User: The target is the phage tail assembly chaperone protein, TAC, from the Terrabacteria group.

Target sequence: MINDIRPKTITINLDRERHLKFDLNAFAELEEIYGDFETAMNEMTKGSIKAVRAILWAGLVHEDDSLTIKQVGSMTDMSNISYVVETISKAISEAMPKVDEKNA

Starting binder: SKEELYKILDLIAEVDPKKLRKVFKKEVDDEEADELAELFRNIRNLYALLKFLAKNGDSEVFKELAKEVLKRLEEFRKDKLFKRMMEIIMKMQ

A model of the two together, with the target as the first chain:
Amino acid sequence: MINDIRPKTITINLDRERHLKFDLNAFAELEEIYGDFETAMNEMTKGSIKAVRAILWAGLVHEDDSLTIKQVGSMTDMSNISYVVETISKAISEAMPKVDEKNA
Amino acid sequence: SKEELYKILDLIAEVDPKKLRKVFKKEVDDEEADELAELFRNIRNLYALLKFLAKNGDSEVFKELAKEVLKRLEEFRKDKLFKRMMEIIMKMQ
């Protein structure tokens, strides 16, 4: 598929059905908060709830740019945090580059 | 091998990005320097994700994602641009 340009979003069920996308704007937002994406991931690795909220928010802003991090935080709690972290991890993985060496 | 990959990734993670960017601009033309810088960032980001998944990896979701990320890193390792990046990094040592 030479022309397969499909939006890659991951569905996440929060207050309603929403769609995660980690585009260049998402990475820019995390860069502004944490300095770079690696630092944001390190904070989430340490168990930072603030990092989870910020990363989740960054993945949602493409669909709803009126959201604040606090509003996103109100959609999460200790009952769904594992689901949230798993789902944002899937979305982040989809945004990461893959080697494409076919069609040479 | 898997151990060899992790050693390479740790080496990459220790490199000063500002110093490496200067070296890229000296070693290759501007277009390739941009490609190498982008690859460097991508590898660092993938490794950060892998470390997160591995540390918190009790879930089957995290285990599957970690396998995919590792496979992606192994594929990058075979790429000419990655090999060029590593040659330059090794010269800095």
């Amino acid at each position: 598929m030479i022309n397969d340009i499909r939006p890659k979003t991951i569905t996440i069920n929060l207050d309603r059905e929403r769609h995660l996308k980690f585009d260049l704007n998402a990475f820019a937002e995390l860069e502004e908060i944490y300095g770079d994406f690696e630092t944001a991931m390190n904070e989430m690795t340490k168990g930072s709830i603030k990092a989870v909220r910020a990363i989740l928010w960054a993945g949602l802003v493409h669909e709803d740019d009126s959201l604040t991090i606090k509003q996103v935080g109100s959609m999460t709690d200790m009952s769904n945090i594992s689901y949230v972290v798993e789902t944002i991890s899937k979305a982040i993985s989809e945004a990461m580059p893959k080697v494409d060496e076919k069609n040479a | 091998s898997k151990e060899e990959l992790y050693k390479i990734l740790d080496l990459i993670a220790e490199v000063d990005p500002k110093k490496l960017r200067k070296v890229f601009k000296k070693e290759v033309d501007d277009e390739e320097a941009d490609e190498l810088a982008e690859l460097f960032r991508n590898i660092r980001n993938l490794y950060a994700l892998l470390k997160f998944l591995a540390k918190n990896g009790d879930s089957e979701v995290f285990k599957e994602l970690a396998k995919e990320v590792l496979k992606r890193l192994e594929e990058f390792r075979k790429d000419k641009l990655f090999k060029r990046m590593m040659e330059i990094i090794m010269k800095m040592q």

Every structure and outcome here is a computed prediction, with nothing measured in a lab.

The first candidate makes Asn45→Arg, Leu46→Ala and Ser59→Asn in the binder. Asn45 and Leu46, in helix 3, touch target Phe37 and Met96 respectively, and Ser59, in a loop, hydrogen-bonds to target Glu86. Would the candidate bind any differently from the start?

Expert: Yes, it is predicted to bind much more strongly, and all three edits carry forward. Arg45 lies against target Phe27 and Phe37 and forms a salt bridge with Glu31, while Ala46 and Asn59 keep their predecessors' partners. Arginine's long stem and charged tip plausibly suit that patch, though the edits share the credit.

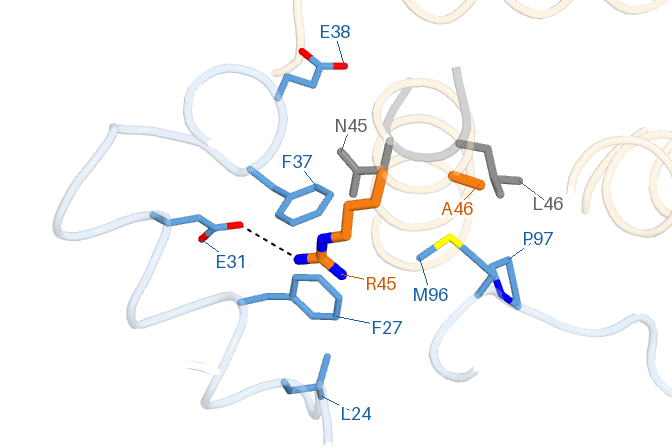
Asn45→Arg and Leu46→Ala near target Phe27, Glu31, Phe37 and Met96, with old side chains gray, new ones orange and target residues blue. Only one of the repeated predictions is pictured each time, with dashes for its possible hydrogen bonds; the description keeps to bonds found in a majority of the models.

User: Next come Leu49→Ile, Leu53→Ser and Asn59→Lys. In helix 3, Leu49 rests on target Ser89, Ile92 and Ser93, and Leu53 grazes Ser89. Asn59 bonds to target Glu86. Do these undermine the best design so far?

Expert: Yes, predicted binding falls sharply, so they are dropped. Ile49 meets target Phe37, Ile92 and Met96, while Ser53 and Lys59 hold no stable contact. Altered packing and the missing Glu86 bond could both contribute.

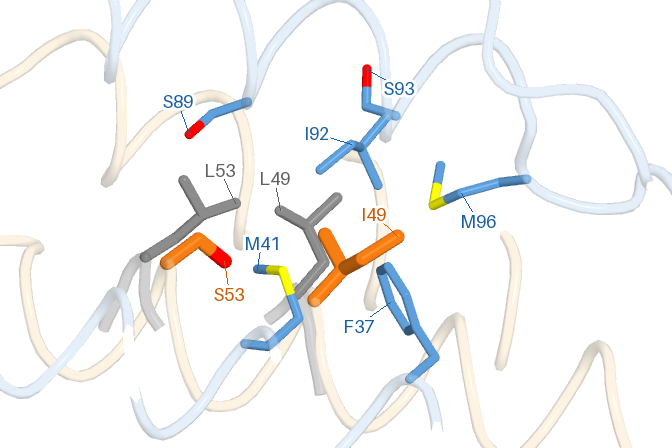
Leu49→Ile and Leu53→Ser near target Phe37, Ser89, Ile92 and Met96.

User: Does Leu49→Phe alone, at that same spot against target Ser89, Ile92 and Ser93, weaken or strengthen binding?

Expert: It greatly strengthens predicted binding and joins the best design so far. Phe49 keeps all three partners and adds target Met96, and binder Lys51 gains a salt bridge to target Glu38 as Arg44 loses one. The ring probably fills this largely hydrophobic site more completely.

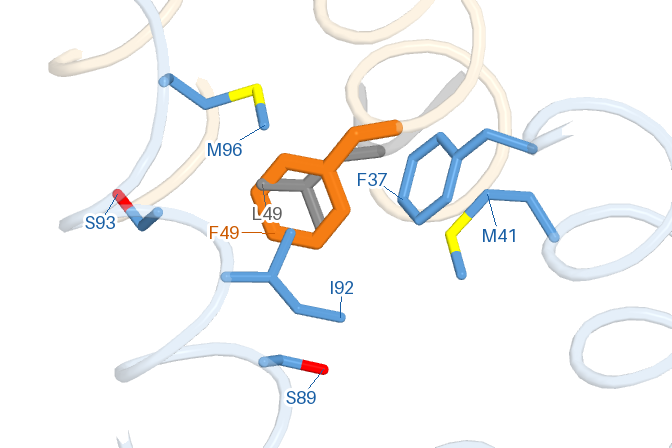
Leu49→Phe among target Ser89, Ile92, Ser93 and Met96.

User: Consider Phe52→Pro, Asp79→Tyr and Lys80→Pro. Phe52, in helix 3, covers target Met41, Met44 and Thr45. Asp79, in a loop, touches target Val99, and Lys80, in helix 5, has a backbone bond to Asn103. Should I expect binding to stay intact or change?

Expert: Expect a change for the worse, so these are set aside. Pro52 touches only target Met41 and Asn42, the other two positions disengage, and binder Arg45 loses its salt bridge. Proline likely covers too little and may strain the helix.

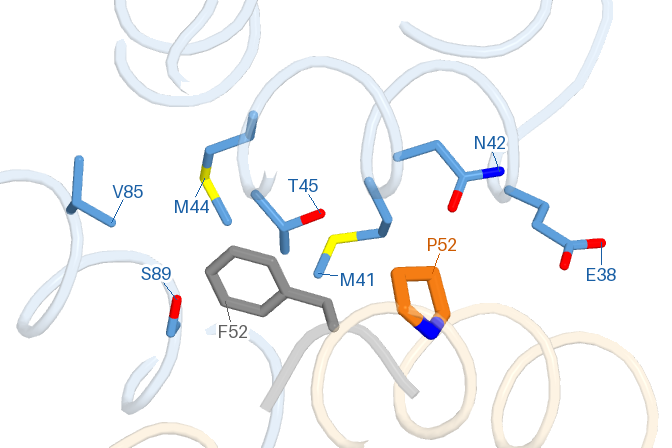
Phe52→Pro near target Met41, Asn42, Met44 and Thr45.

User: Now take Arg45→Asn, Ala46→Ser and Asn59→Ser. Arg45 contacts target Phe27, Glu31 and Phe37, Ala46 touches Pro97, and Asn59 bonds to Glu86. Would this candidate bind any differently?

Expert: Yes, more weakly in the prediction, and it is not kept. Asn45 reaches only target Phe37, and Ser46 just brushes Met96 and Pro97. Ser59 still bonds to Glu86, so the loss of arginine's reach is a reasonable suspect.

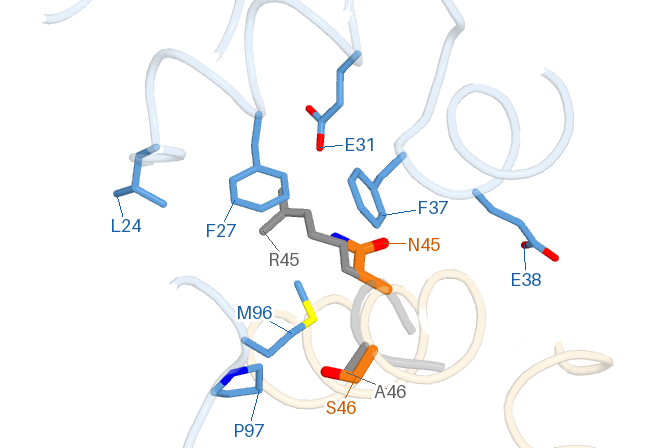
Arg45→Asn and Ala46→Ser near target Phe27, Glu31, Phe37 and Pro97.

User: What about Arg44→Ala, Arg45→Val and Ala48→Leu, all in helix 3? Arg44 has no lasting contact, Arg45 spans target Phe27, Glu31 and Phe37, and Ala48 touches target Glu38. Do they undermine the best design so far?

Expert: Yes, predicted binding is far poorer, and they are discarded. The binder cannot be placed reliably, so the new contacts are unknown. Valine cannot form a salt bridge, and leucine may crowd position 48.

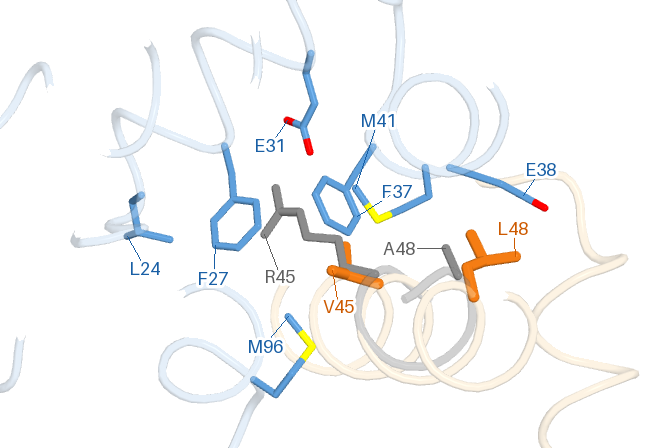
Arg45→Val and Ala48→Leu laid onto the earlier design's pose, near target Phe27, Glu31, Phe37 and Glu38.

User: Arg72, in helix 4, hydrogen-bonds to the backbone of target Ser93 and Met96 and lies against the like-charged Lys98. Does Arg72→Trp weaken or strengthen binding?

Expert: It weakens predicted binding greatly, so arginine stays. Trp72 touches the same three residues but makes neither hydrogen bond. Arginine's bonds to the backbone where the target's helix ends apparently outweigh any repulsion from Lys98.

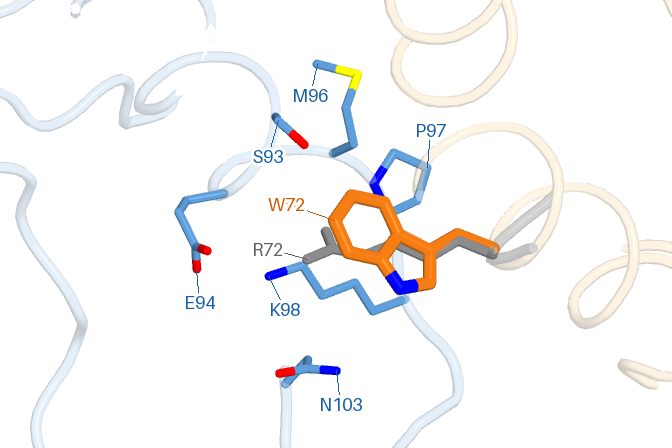
Arg72→Trp beside target Ser93, Met96 and Lys98.

User: In helix 4, consider Phe62→Leu, Val69→Leu and Phe76→Val. Phe62 touches target Glu86 and Ser89, Val69 grazes Ser93 and Met96, and Phe76 rests on Pro97, Lys98 and Val99. Should I expect binding to stay intact or change?

Expert: Expect a change for the better, and this becomes the best design so far. Leu62 makes only glancing contact, Leu69 settles on target Met96, and Val76 meets Ile2, Pro97 and Lys98. Binder Glu35, Glu38 and Leu39 also engage the target's N-terminus at Ile2 and Asn3. The smaller valine may make room for that segment, but no edit is tested alone.

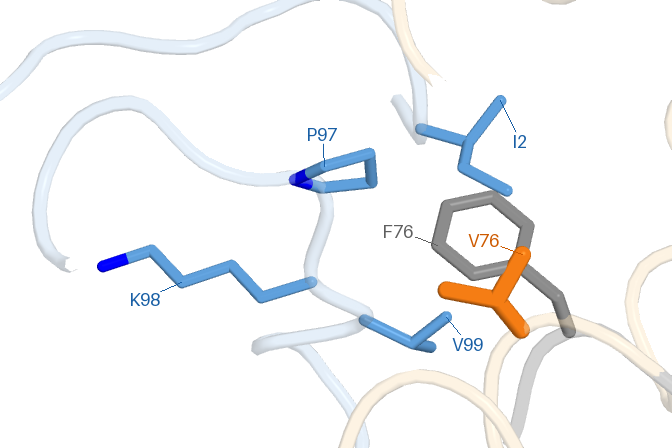
Phe76→Val near target Ile2, Pro97, Lys98 and Val99.

User: Phe49 sits on target Ser89, Ile92, Ser93 and Met96. Would Phe49→Ile leave the binder binding any differently?

Expert: Yes, far more weakly by prediction, so phenylalanine stays. No dependable arrangement of the complex emerges. Isoleucine is hydrophobic too, which suggests that this site also demands the right size and shape.

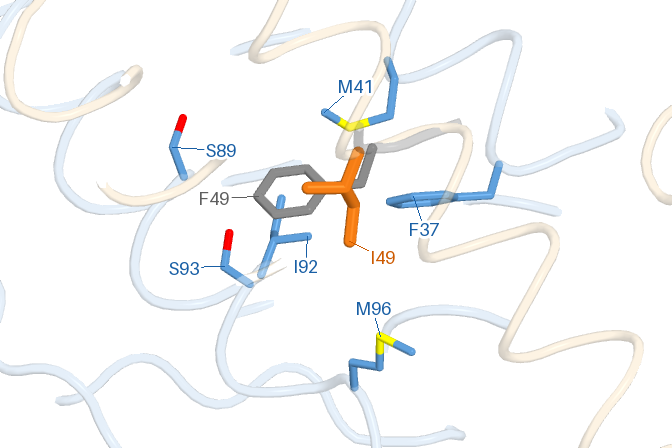
Phe49→Ile near target Ser89, Ile92, Ser93 and Met96.

User: Arg45 lies on target Phe27 and Phe37 and pairs with Glu31. Does Arg45→Tyr undermine the best design so far?

Expert: Yes, modelled binding declines, and arginine remains. Tyr45 touches all three, but a neutral hydrogen bond to target Glu31 replaces the salt bridge, so charge probably matters. The binder also loses contacts with target Ile2 and Asn3, for no evident reason.

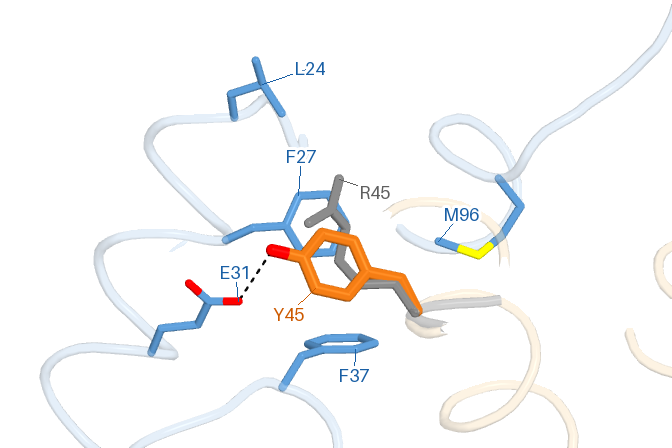
Arg45→Tyr beside target Phe27, Glu31 and Phe37.

User: Next are Phe49→Asn, Asn59→Gln and Val61→Ile. Phe49 occupies the site by target Ile92 and Met96, Asn59 bonds to Glu86, and Val61, in helix 4, touches Glu86 and Lys90. Do these weaken or strengthen binding?

Expert: They weaken predicted binding severely and are dropped. The binder's position becomes too uncertain to describe contacts. A small polar residue at the hydrophobic position 49 is the likeliest cause, though the other edits may contribute.

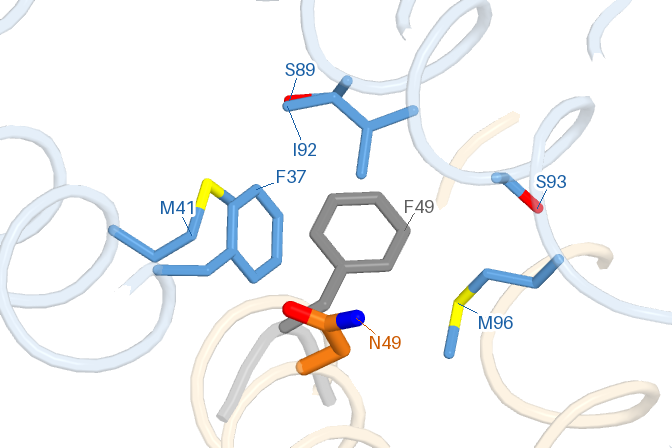
Phe49→Asn near target Ser89, Ile92, Ser93 and Met96.

User: Take Glu35→Tyr, Arg72→Gln and Val76→Ala. Glu35, in helix 3, has a backbone hydrogen bond with target Asn3. Arg72 now bonds to the backbone of target Ser93, Met96 and Pro97, and Val76 touches Ile2, Pro97 and Lys98. Should I expect binding to stay intact or change?

Expert: Expect a large change for the worse, so none is kept. The binder shifts, Tyr35 and Ala76 make no lasting contact, and Gln72 merely rests on target Pro97. As with tryptophan, arginine's hydrogen bonds vanish, which may explain part of the loss.

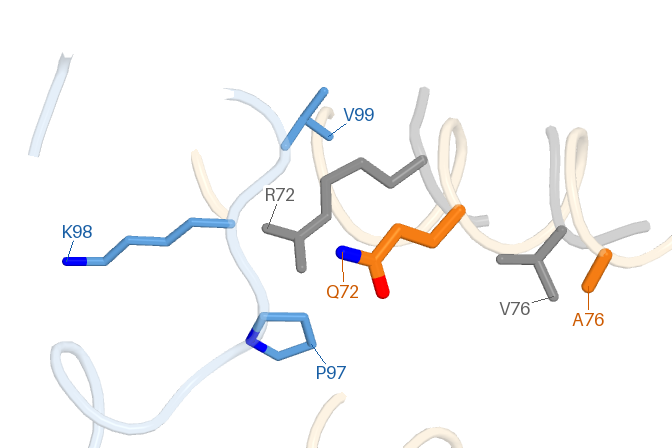
Arg72→Gln and Val76→Ala near target Pro97, Lys98 and Val99, with the old binder laid onto the new pose.

User: The binder's Glu38, in helix 3, touches target Asn3. Would Glu38→Met leave it binding any differently?

Expert: No, predicted binding is essentially the same, and glutamate stays. Met38 touches target Asn3 too, so this contact seems not to need a charge.

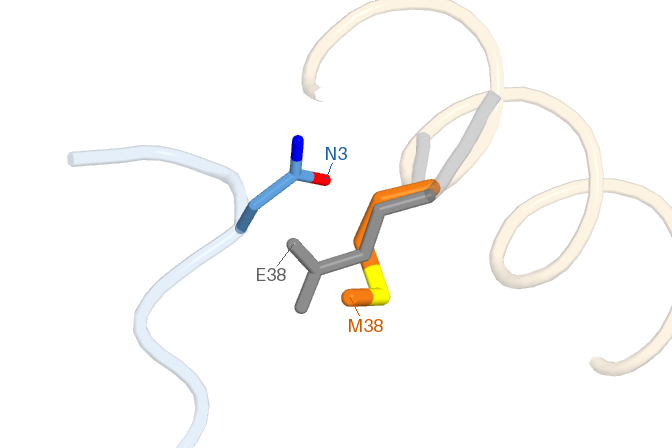
Glu38→Met beside target Asn3.

User: Leu62 only skims target Val85, Glu86 and Ser89. Does Leu62→Trp undermine the best design so far?

Expert: Yes, predicted binding is weaker, so leucine remains. Trp62 presses on target Val85 and Ser89 and hydrogen-bonds to Ser89, but binder Asn59 loses its packing on Glu86, and Arg72 loses a bond to Ser93. The bulky ring may disturb more useful contacts than it adds.

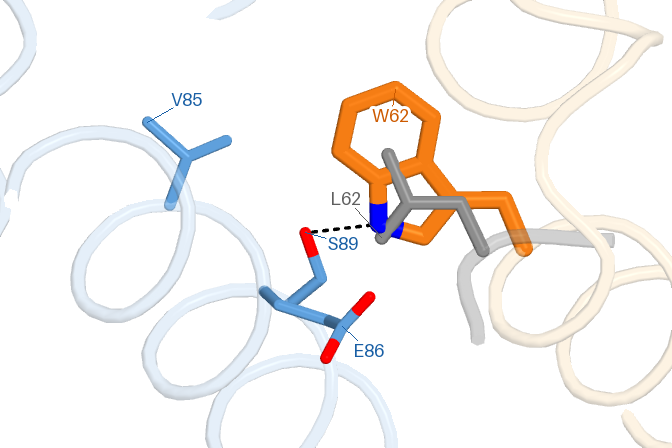
Leu62→Trp near target Val85, Glu86 and Ser89.

User: Now come Glu38→Arg, Leu39→Tyr and Phe49→Trp in helix 3. Binder Glu38 touches target Asn3, Leu39 rests on Ile2 with a backbone bond to Asn3, and Phe49 meets Ser89, Ile92, Ser93 and Met96. Do these weaken or strengthen binding?

Expert: They weaken it greatly in the prediction and are left behind. Trp49 extends to target Phe37, Met41 and Met44 and hydrogen-bonds to Ser93, but Arg38 and Tyr39 let go of the target's N-terminus. That release may be the cost, or tryptophan may be too large.

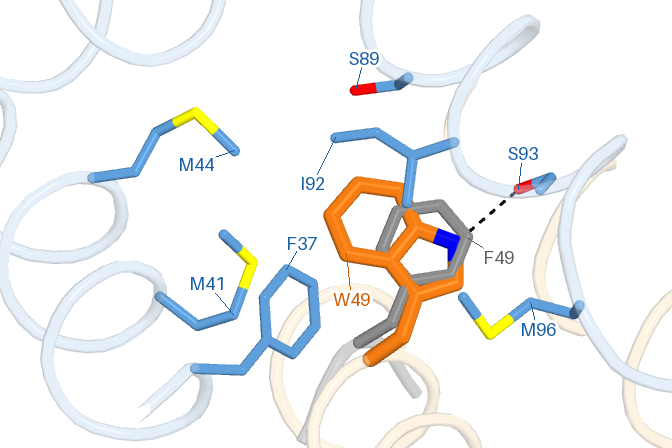
Phe49→Trp among target Phe37, Met41, Met44, Ile92, Ser93 and Met96.

User: What about Glu38→Asn, Phe52→Lys and Val76→Tyr? Binder Glu38 touches target Asn3, Phe52 covers Met41, Met44 and Thr45, and Val76 meets Ile2, Pro97 and Lys98. Should I expect binding to stay intact or change?

Expert: Expect it to be much worse, with no trustworthy pose, so these are dropped. Lysine would put a charge against the target's methionines and tyrosine could crowd Ile2, but their effects cannot be separated.

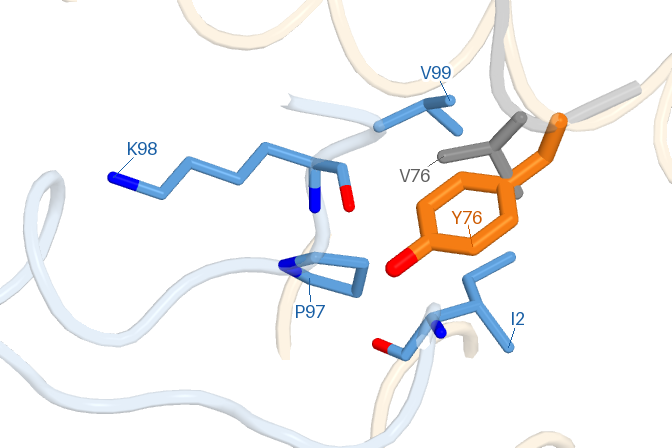
Val76→Tyr laid onto the earlier design's pose, near target Ile2, Pro97, Lys98 and Val99.

User: Consider Leu39→Lys, Arg45→Lys and Glu75→Tyr. Leu39 holds target Ile2 and Asn3, Arg45 contacts Phe27, Glu31 and Phe37, and Glu75, in helix 4, grazes Val99. Would this candidate bind any differently?

Expert: Yes, it is predicted to bind far more weakly and is not kept. Its placement is unresolved. Lys45 retains the charge but lacks arginine's flat tip, and Lys39 may suit target Ile2 poorly, so this does not show whether lysine alone could serve at position 45.

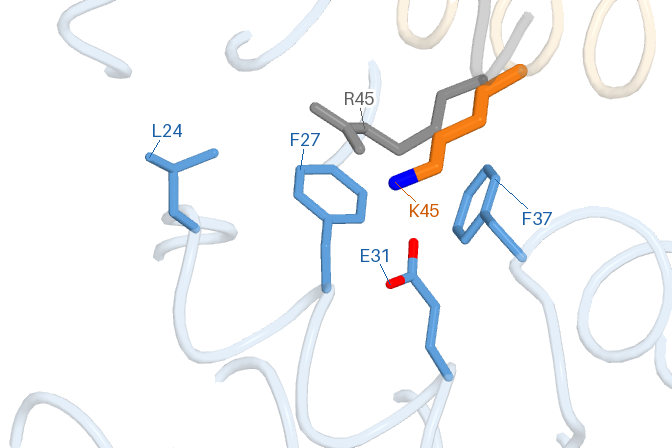
Arg45→Lys laid onto the earlier design's pose, near target Phe27, Glu31 and Phe37.

User: Does Leu39→Ser alone, at that contact with target Ile2 and Asn3, undermine the best design so far?

Expert: Yes, predicted binding weakens, and leucine stays. Ser39 makes no stable contact, and binder Glu35, Glu38 and Asn42 all lose target Asn3. Leucine's hydrophobic contact with Ile2 probably holds the segment where those other contacts can form.

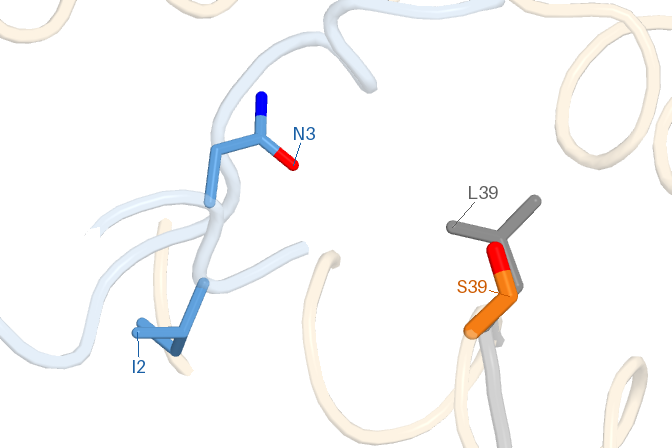
Leu39→Ser near target Ile2 and Asn3.

User: Which design is best overall, and what does this target want from a binder?

Expert: The best carries Asn45→Arg, Leu46→Ala, Leu49→Phe, Ser59→Asn, Phe62→Leu, Val69→Leu and Phe76→Val. It is predicted to bind far better than the start, with a confidently modelled interface.

Final binder: SKEELYKILDLIAEVDPKKLRKVFKKEVDDEEADELAELFRNIRRAYAFLKFLAKNGDNEVLKELAKELLKRLEEVRKDKLFKRMMEIIMKMQ

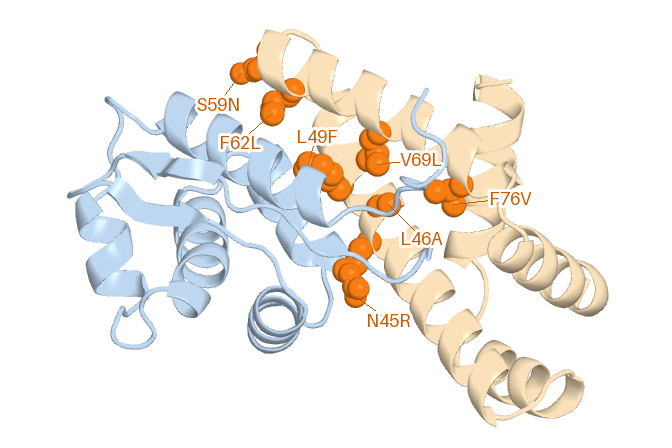
The whole final complex, with the target pale blue, the binder pale orange and side chains that differ from the start as orange spheres.

The predictions favor a binder whose helices 3 and 4 carry the interface, and single edits point most clearly to four positions. Position 49 wants phenylalanine against target Ile92 and Met96. Position 72 wants arginine, bonding to the target backbone at Ser93, Met96 and Pro97. Position 45 wants arginine too, lying on target Phe27 and Phe37 while pairing with Glu31. Position 39 wants a hydrophobic side chain such as leucine against target Ile2.

With less certainty, because they change only in groups, the predictions favor Phe52 over the target's methionines, asparagine or serine at 59 to bond with target Glu86, a small Ala48, and Leu69 with Val76 along target Met96 to Lys98. Binder position 38 accepts either glutamate or methionine.

They argue against smaller or polar residues at 39 and 49, proline or charge at 52, and aromatic replacements for the arginines at 45 and 72. Tryptophan at 62 is also best avoided: it touches more of the target, yet predicted binding is weaker.